Biochemist: The target is NrdH-redoxin from a Flavobacteriales bacterium: MERIIMYGTTWCGDCVRAKAVFDHYKIDYDFVNIEEDEMAAKKVMEINNGKRVVPTLIIGKVPYTNPSYSELQELIQPYISKED

The starting antibody Fv, with its heavy (H:) and light (L:) chains each numbered sequentially, is: VH: QVQLTESGPGLVAPSQSLSITCTVSGFSLTEYVVHWVRQPPGKGLEWLVVIYPGGDAYYNSALKSRLSISKDNSKSQVFLKMNSLQTDDTAMYYCARLGDDGYWGQGTTLTVSS VL: DIELTQSPATLSVTPGDSVSLSCRASQSIDADLHWYQQKSHESPRLLIKYADLLESGIPSRFSGSGSGTDFTLSINSVETEDFGMYFCQQEDDYPYTFGGGTKLEIK

Structure prediction before any mutation:
Amino acid sequence: MERIIMYGTTWCGDCVRAKAVFDHYKIDYDFVNIEEDEMAAKKVMEINNGKRVVPTLIIGKVPYTNPSYSELQELIQPYISKED
Amino acid sequence: QVQLTESGPGLVAPSQSLSITCTVSGFSLTEYVVHWVRQPPGKGLEWLVVIYPGGDAYYNSALKSRLSISKDNSKSQVFLKMNSLQTDDTAMYYCARLGDDGYWGQGTTLTVSS
Amino acid sequence: DIELTQSPATLSVTPGDSVSLSCRASQSIDADLHWYQQKSHESPRLLIKYADLLESGIPSRFSGSGSGTDFTLSINSVETEDFGMYFCQQEDDYPYTFGGGTKLEIK
């Protein structure tokens, strides 16, 4: 399974919420801070019609722009560990 | 290990100014926001202000005219100032990271009394 | 400002009882609601974040539910260390606000 990529910032509230969800379910993801990565910021704007919207997630090679809490919960279901 | 520690004057006369310091460790002020929250004795919690990594701040509008916040990233310190103190400003003052693992300082008591 | 109304103001129970605490927001706050416990002379302790995510290190007898305007903190089989104050807090919009609290006390 490809790793989830989150483009965001450390202080954006919706980014912190997404991080809290991933951490709670122990989901591996790559965080890309767009304040420190100009190429990543450009990619985010390309995905979002010129807008710098965070978080922007790549899940299964598909971009998702700032999904709602319920949408995020649905998207991550395949990544939740069932191991005891 | 993330820690936040408040320090302040303890007792202040009415109409004077408060200055309290939050000293942080285990994280960088260039990456995380810090909030100030107060709690009057026996009462609930009141959010005061947040300061962002870049230095922008957002204030509780009810107190905005009397509050200012600043920080020194190299000293890992956040500074809260409040002017024109009144007796109802008596409270425990906390600094905290609210939108992450719930890190709070132990608080510092301010008593405003003549 | 977003008002958070907690009920009841006081809840008197016997250890072993199961209880639910209510927090109602004056407008939709999605899932941006946190629950804190505060014992006398202590800093608030985060229990539940984003309505239903149990914080690491918090006993599994605590759980949260709800979205929009109506939220519930549940404690299954209250233990003696659970008595104290419980606050909800929203972070949907500034200024961040807290509920007035529910006191959980021994009957």

Structural biologist: All the structures and binding effects we discuss are predicted rather than measured.

Biochemist: The first round is L:Tyr50Phe, in CDR-L2. How does it fare?

Structural biologist: It ranks far worse than the starting design. The tyrosine lies against the target's Arg17, Ala20 and Tyr69, whereas with phenylalanine the antibody cannot be placed reliably. Only the hydroxyl is removed, which suggests that it matters, although no specific hydrogen bond accounts for the loss.

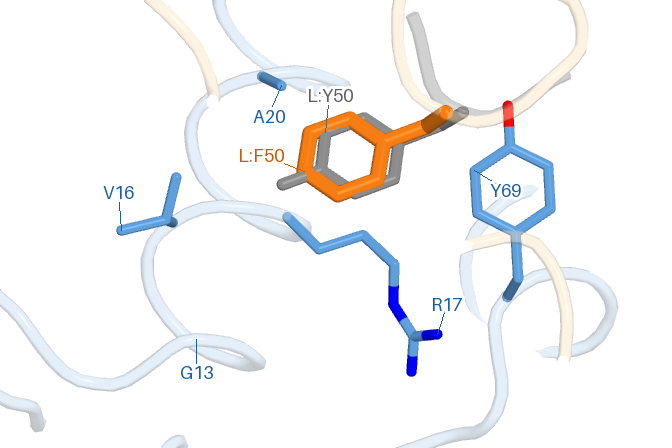
L:Tyr50Phe, with the old side chain in gray, the new one in orange and target Gly13, Val16, Arg17, Ala20 and Tyr69 in blue. Each close-up shows one of several predicted models, with close polar atoms joined by dashes; the text goes by what most predictions agree on, which may be fewer bonds.

Biochemist: What about L:Leu54Phe, further along that loop?

Structural biologist: That ranks worse than the start. The leucine only grazes target His24, and phenylalanine makes fuller contact with it. Aromatic rings often pair well, so the contacts don't explain the drop, but added contact evidently need not make a better design.

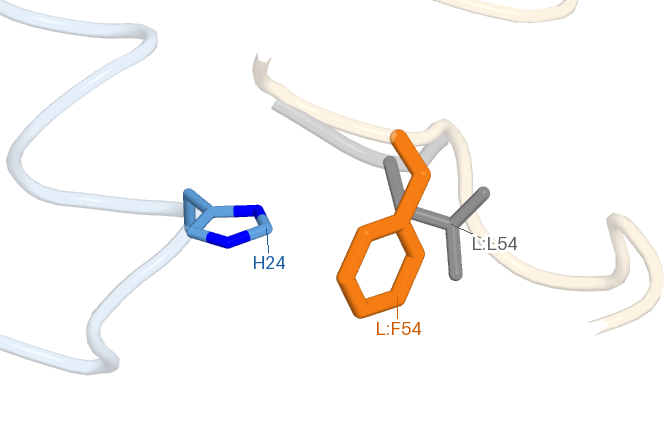
L:Leu54Phe beside target His24.

Biochemist: And L:Asp30Val, in CDR-L1?

Structural biologist: The change is predicted to be very damaging. The aspartate forms a salt bridge with target Arg17, and the valine variant has no dependable binding geometry. A neutral, branched side chain cannot balance arginine's positive charge, so I infer that this charge pair helps anchor the antibody.

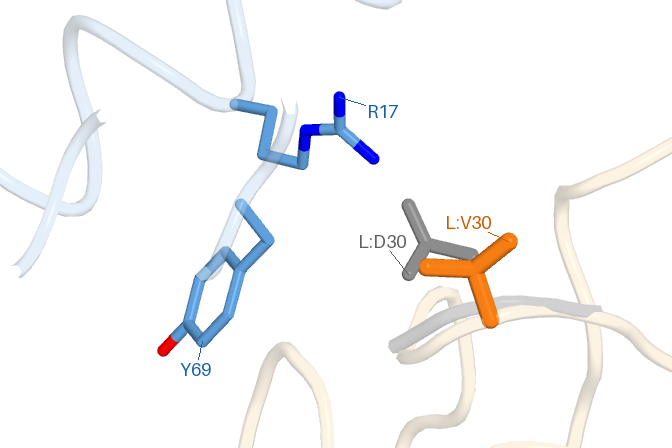
L:Asp30Val, with the variant overlaid on the earlier design's pose, near target Arg17 and Tyr69.

Biochemist: On the heavy chain, what does H:Tyr52Asp do in CDR-H2?

Structural biologist: It ranks far worse, so the starting design remains the current lead. The tyrosine rests against Trp11, in a target loop, while aspartate leaves the modelled complex uncertain. Such a short side chain may be unable to cover the indole ring while keeping its own charge exposed to water.

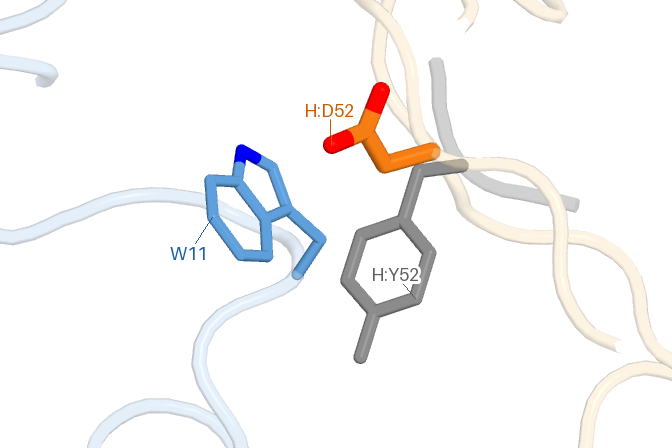
H:Tyr52Asp next to target Trp11.

Biochemist: How does the framework change L:Lys49Val compare?

Structural biologist: This variant is predicted to bind more weakly. Lysine lies against target Ala20, which valine scarcely reaches, and neighbouring L:Tyr50 loses its contact with target Tyr69. Lysine's long hydrocarbon stem probably supplies useful reach here, even from outside the CDRs.

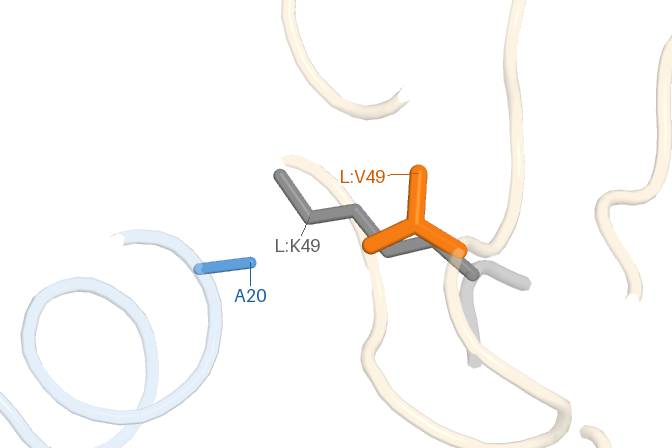
L:Lys49Val with target Ala20.

Biochemist: What happens with H:Val33Pro, in CDR-H1?

Structural biologist: It ranks worse than the current lead. Valine makes only glancing contact with target Trp11, and proline sits more fully against it. That doesn't explain the result, though proline also restricts the backbone and removes its amide hydrogen, which might not suit this loop.

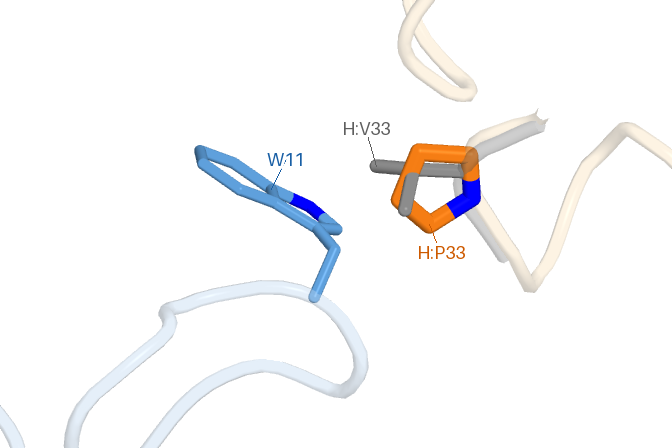
H:Val33Pro alongside target Trp11.

Biochemist: The next round is L:Tyr50His. What is the prediction?

Structural biologist: It ranks far worse. Tyrosine's contacts with target Arg17, Ala20 and Tyr69 give way to a complex too uncertain to interpret. Phenylalanine keeps the six-membered ring and histidine offers a smaller, polar one, yet neither substitutes. The site seems to need tyrosine's combination of size and a polar tip.

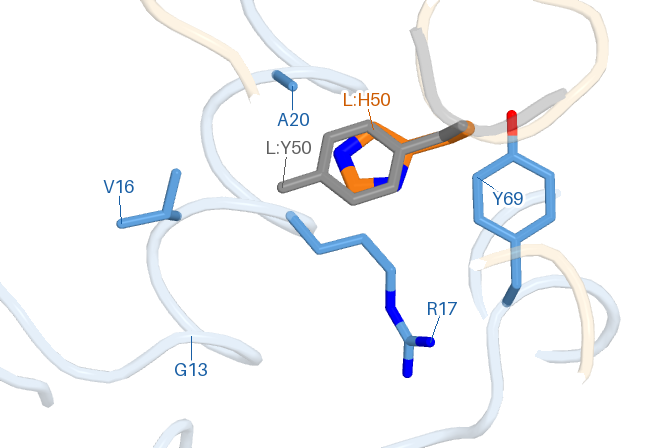
L:Tyr50His, with the variant overlaid on the earlier design's pose, among target Gly13, Val16, Arg17, Ala20 and Tyr69.

Biochemist: And H:Tyr52Glu, back in CDR-H2?

Structural biologist: That ranks better and becomes the current lead. Glutamate lies against target Trp11, as the tyrosine does. It has aspartate's charge but an extra methylene, which may let its stem touch the indole while the carboxylate stays in water. That would account for the difference between the two acids, though the contacts don't show why it outranks tyrosine.

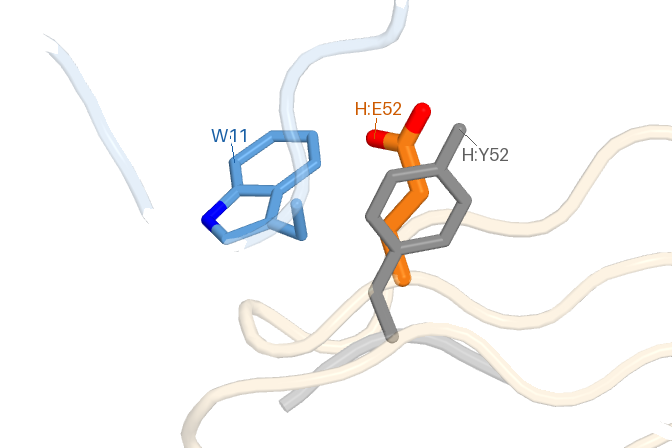
H:Tyr52Glu next to target Trp11.

Biochemist: With H:Glu52 carried forward, what does L:Ala31Met do in CDR-L1?

Structural biologist: It is predicted to be damaging. Both alanine and methionine touch target Tyr69, but with methionine the contact between L:Tyr50 and that residue disappears. The longer side chain may disturb a fit that the small methyl group allows.

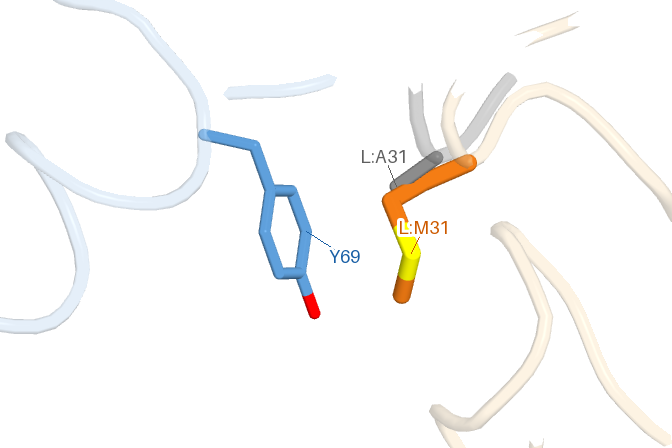
L:Ala31Met beside target Tyr69.

Biochemist: How about H:Glu31Phe, in CDR-H1?

Structural biologist: It ranks far worse than the current lead. H:Glu31 makes a backbone hydrogen bond to target Thr10, although it also sits near the like charge of target Glu36. With phenylalanine, the antibody shifts on the target, and the new ring meets Ala20, Val21, His24 and Tyr69 there. The light chain otherwise covers that patch, so an exposed hydrophobic ring may encourage a competing arrangement.

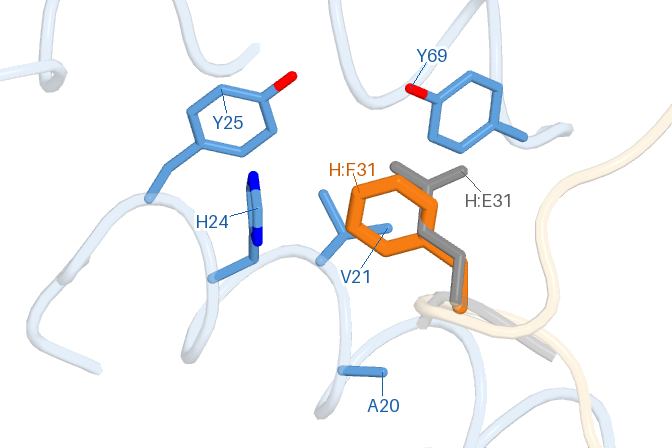
H:Glu31Phe, with the old binder overlaid on the new pose, near target Ala20, Val21, His24, Tyr25 and Tyr69.

Biochemist: Where does L:Asp52Pro, in CDR-L2, come out?

Structural biologist: It ranks worse. Aspartate's hydrogen bond to target Tyr69 is replaced by simple packing, and L:Tyr50 loses target Tyr69 while gaining target Val16. The hydrogen bond probably helps hold this cluster together, though proline's effect on the backbone could also contribute.

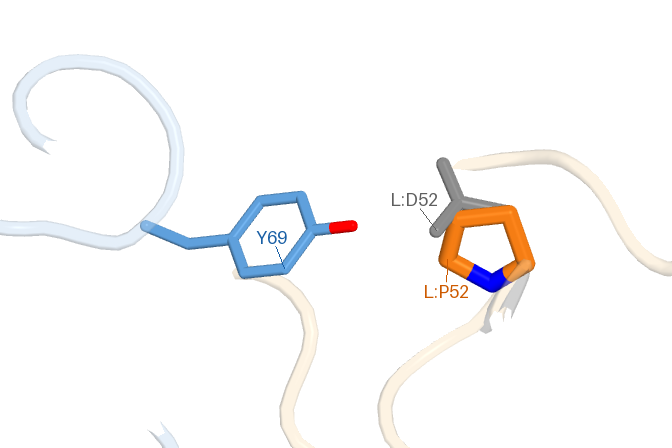
L:Asp52Pro with target Tyr69.

Biochemist: What does H:Pro53Arg do in CDR-H2?

Structural biologist: The variant is predicted to bind more weakly. Arginine keeps proline's contact with target Trp11 and adds a salt bridge to target Glu35, and H:Glu31 is no longer close to target Glu36. However, H:Glu31 loses its backbone hydrogen bond to target Thr10, and H:Glu52 comes away from target Trp11. Proline may hold a loop shape that is worth more than the improved charge pairing.

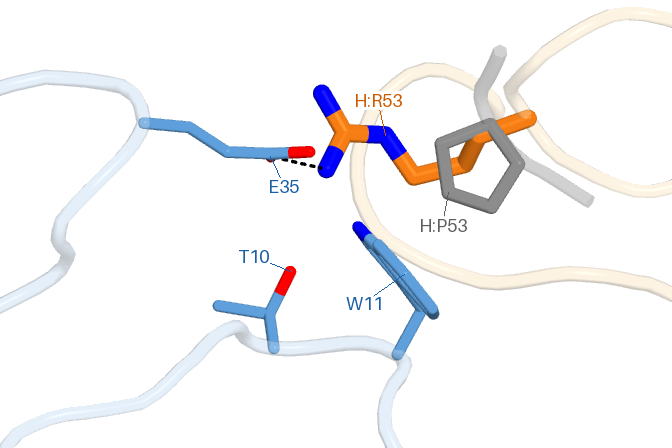
H:Pro53Arg among target Thr10, Trp11 and Glu35.

Biochemist: And L:Leu53Met, in CDR-L2?

Structural biologist: This change is predicted to be damaging. Leucine covers target Ala20, Val21 and His24. Methionine keeps those contacts and also reaches target Tyr69, but L:Tyr50 loses its own contact with that residue. As with L:Ala31Met, a longer neighbour seems to interfere with the tyrosine's fit.

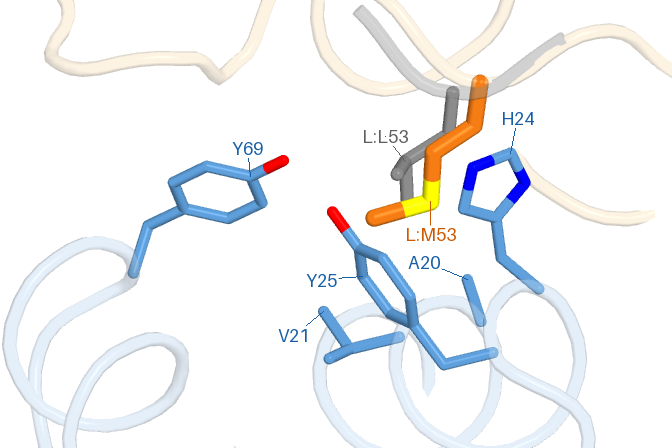
L:Leu53Met with target Ala20, Val21, His24, Tyr25 and Tyr69.

Biochemist: How does H:Gly54His fare in CDR-H2?

Structural biologist: It is predicted to be advantageous, and joins H:Glu52 in the current lead. Glycine has no consistent contact with the target, whereas histidine hydrogen-bonds to target Glu35. The imidazole can donate to a carboxylate, so the gain plausibly comes from giving an unused position a polar partner while existing contacts survive.

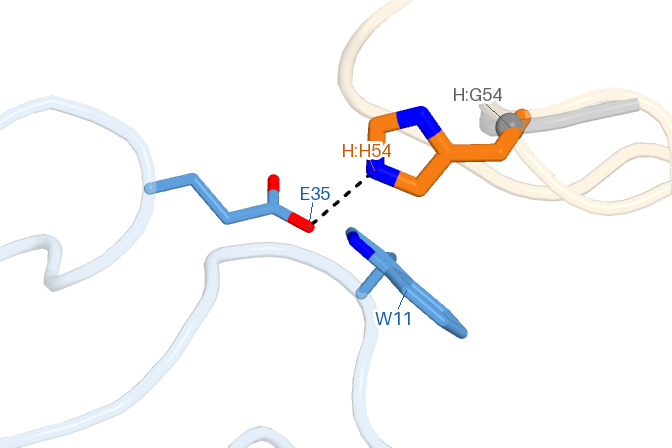
H:Gly54His near target Trp11 and Glu35.

Biochemist: On that background, what about H:Val33Asn, in CDR-H1?

Structural biologist: The variant is predicted to bind more tightly, and the change is kept. In this background valine rests against target Trp11, while asparagine hydrogen-bonds to that residue's backbone. Valine and proline offer only nonpolar side chains, so this position appears better served by one that can pair with the target's main chain.

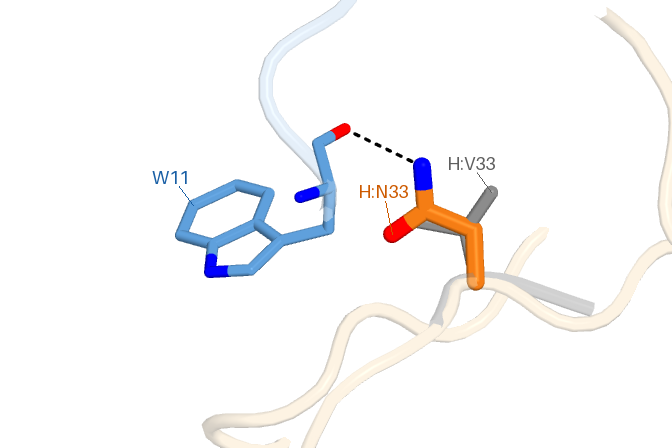
H:Val33Asn alongside target Trp11.

Biochemist: Which design is best overall?

Structural biologist: The one carrying H:Val33Asn + H:Tyr52Glu + H:Gly54His, with the light chain unchanged. It ranks far better than the start, and its interface is predicted with confidence. Its sequence is: VH: QVQLTESGPGLVAPSQSLSITCTVSGFSLTEYNVHWVRQPPGKGLEWLVVIEPHGDAYYNSALKSRLSISKDNSKSQVFLKMNSLQTDDTAMYYCARLGDDGYWGQGTTLTVSS VL: DIELTQSPATLSVTPGDSVSLSCRASQSIDADLHWYQQKSHESPRLLIKYADLLESGIPSRFSGSGSGTDFTLSINSVETEDFGMYFCQQEDDYPYTFGGGTKLEIK

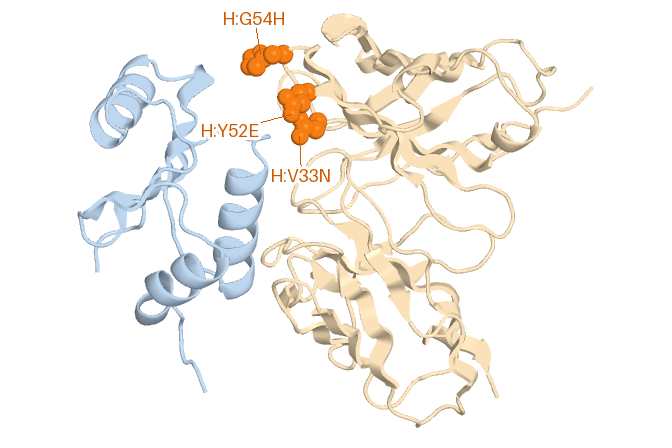
The whole final complex, with the target in pale blue, the binder in pale orange and the side chains that differ from the start as orange spheres.

Biochemist: So what does this target want from a binder?

Structural biologist: On the target's helices, the predictions favor a tyrosine at L:50, lying against Arg17, Ala20 and Tyr69, with the acidic L:Asp30 and L:Asp32 pairing with target Arg17. Around target Tyr69 they favor the small L:Ala31 and the hydrogen-bonding L:Asp52. The long L:Lys49 reaches target Ala20, and the hydrophobic L:Leu53 covers target Ala20, Val21 and His24. H:Asp100 in CDR-H3 also touches target Val16, though no round tests it or L:Asp32.

Around the target's Trp11 loop, they favor packing combined with well-placed hydrogen bonds. H:Glu52, H:Pro53 and H:His54 lie against the tryptophan, and H:Asn33 bonds to its backbone. H:His54 also bonds to target Glu35, while H:Glu31 keeps its backbone bond to target Thr10.

They argue against replacing L:Tyr50 even with similar rings, removing the charge of L:Asp30, or shortening H:52 to aspartate or L:49 to valine. They also disfavor phenylalanine at H:31 or L:54, methionine at L:31 or L:53, and new prolines at H:33 or L:52. An added contact, even a salt bridge, tends to rank worse here when it comes at the cost of those its neighbours already make.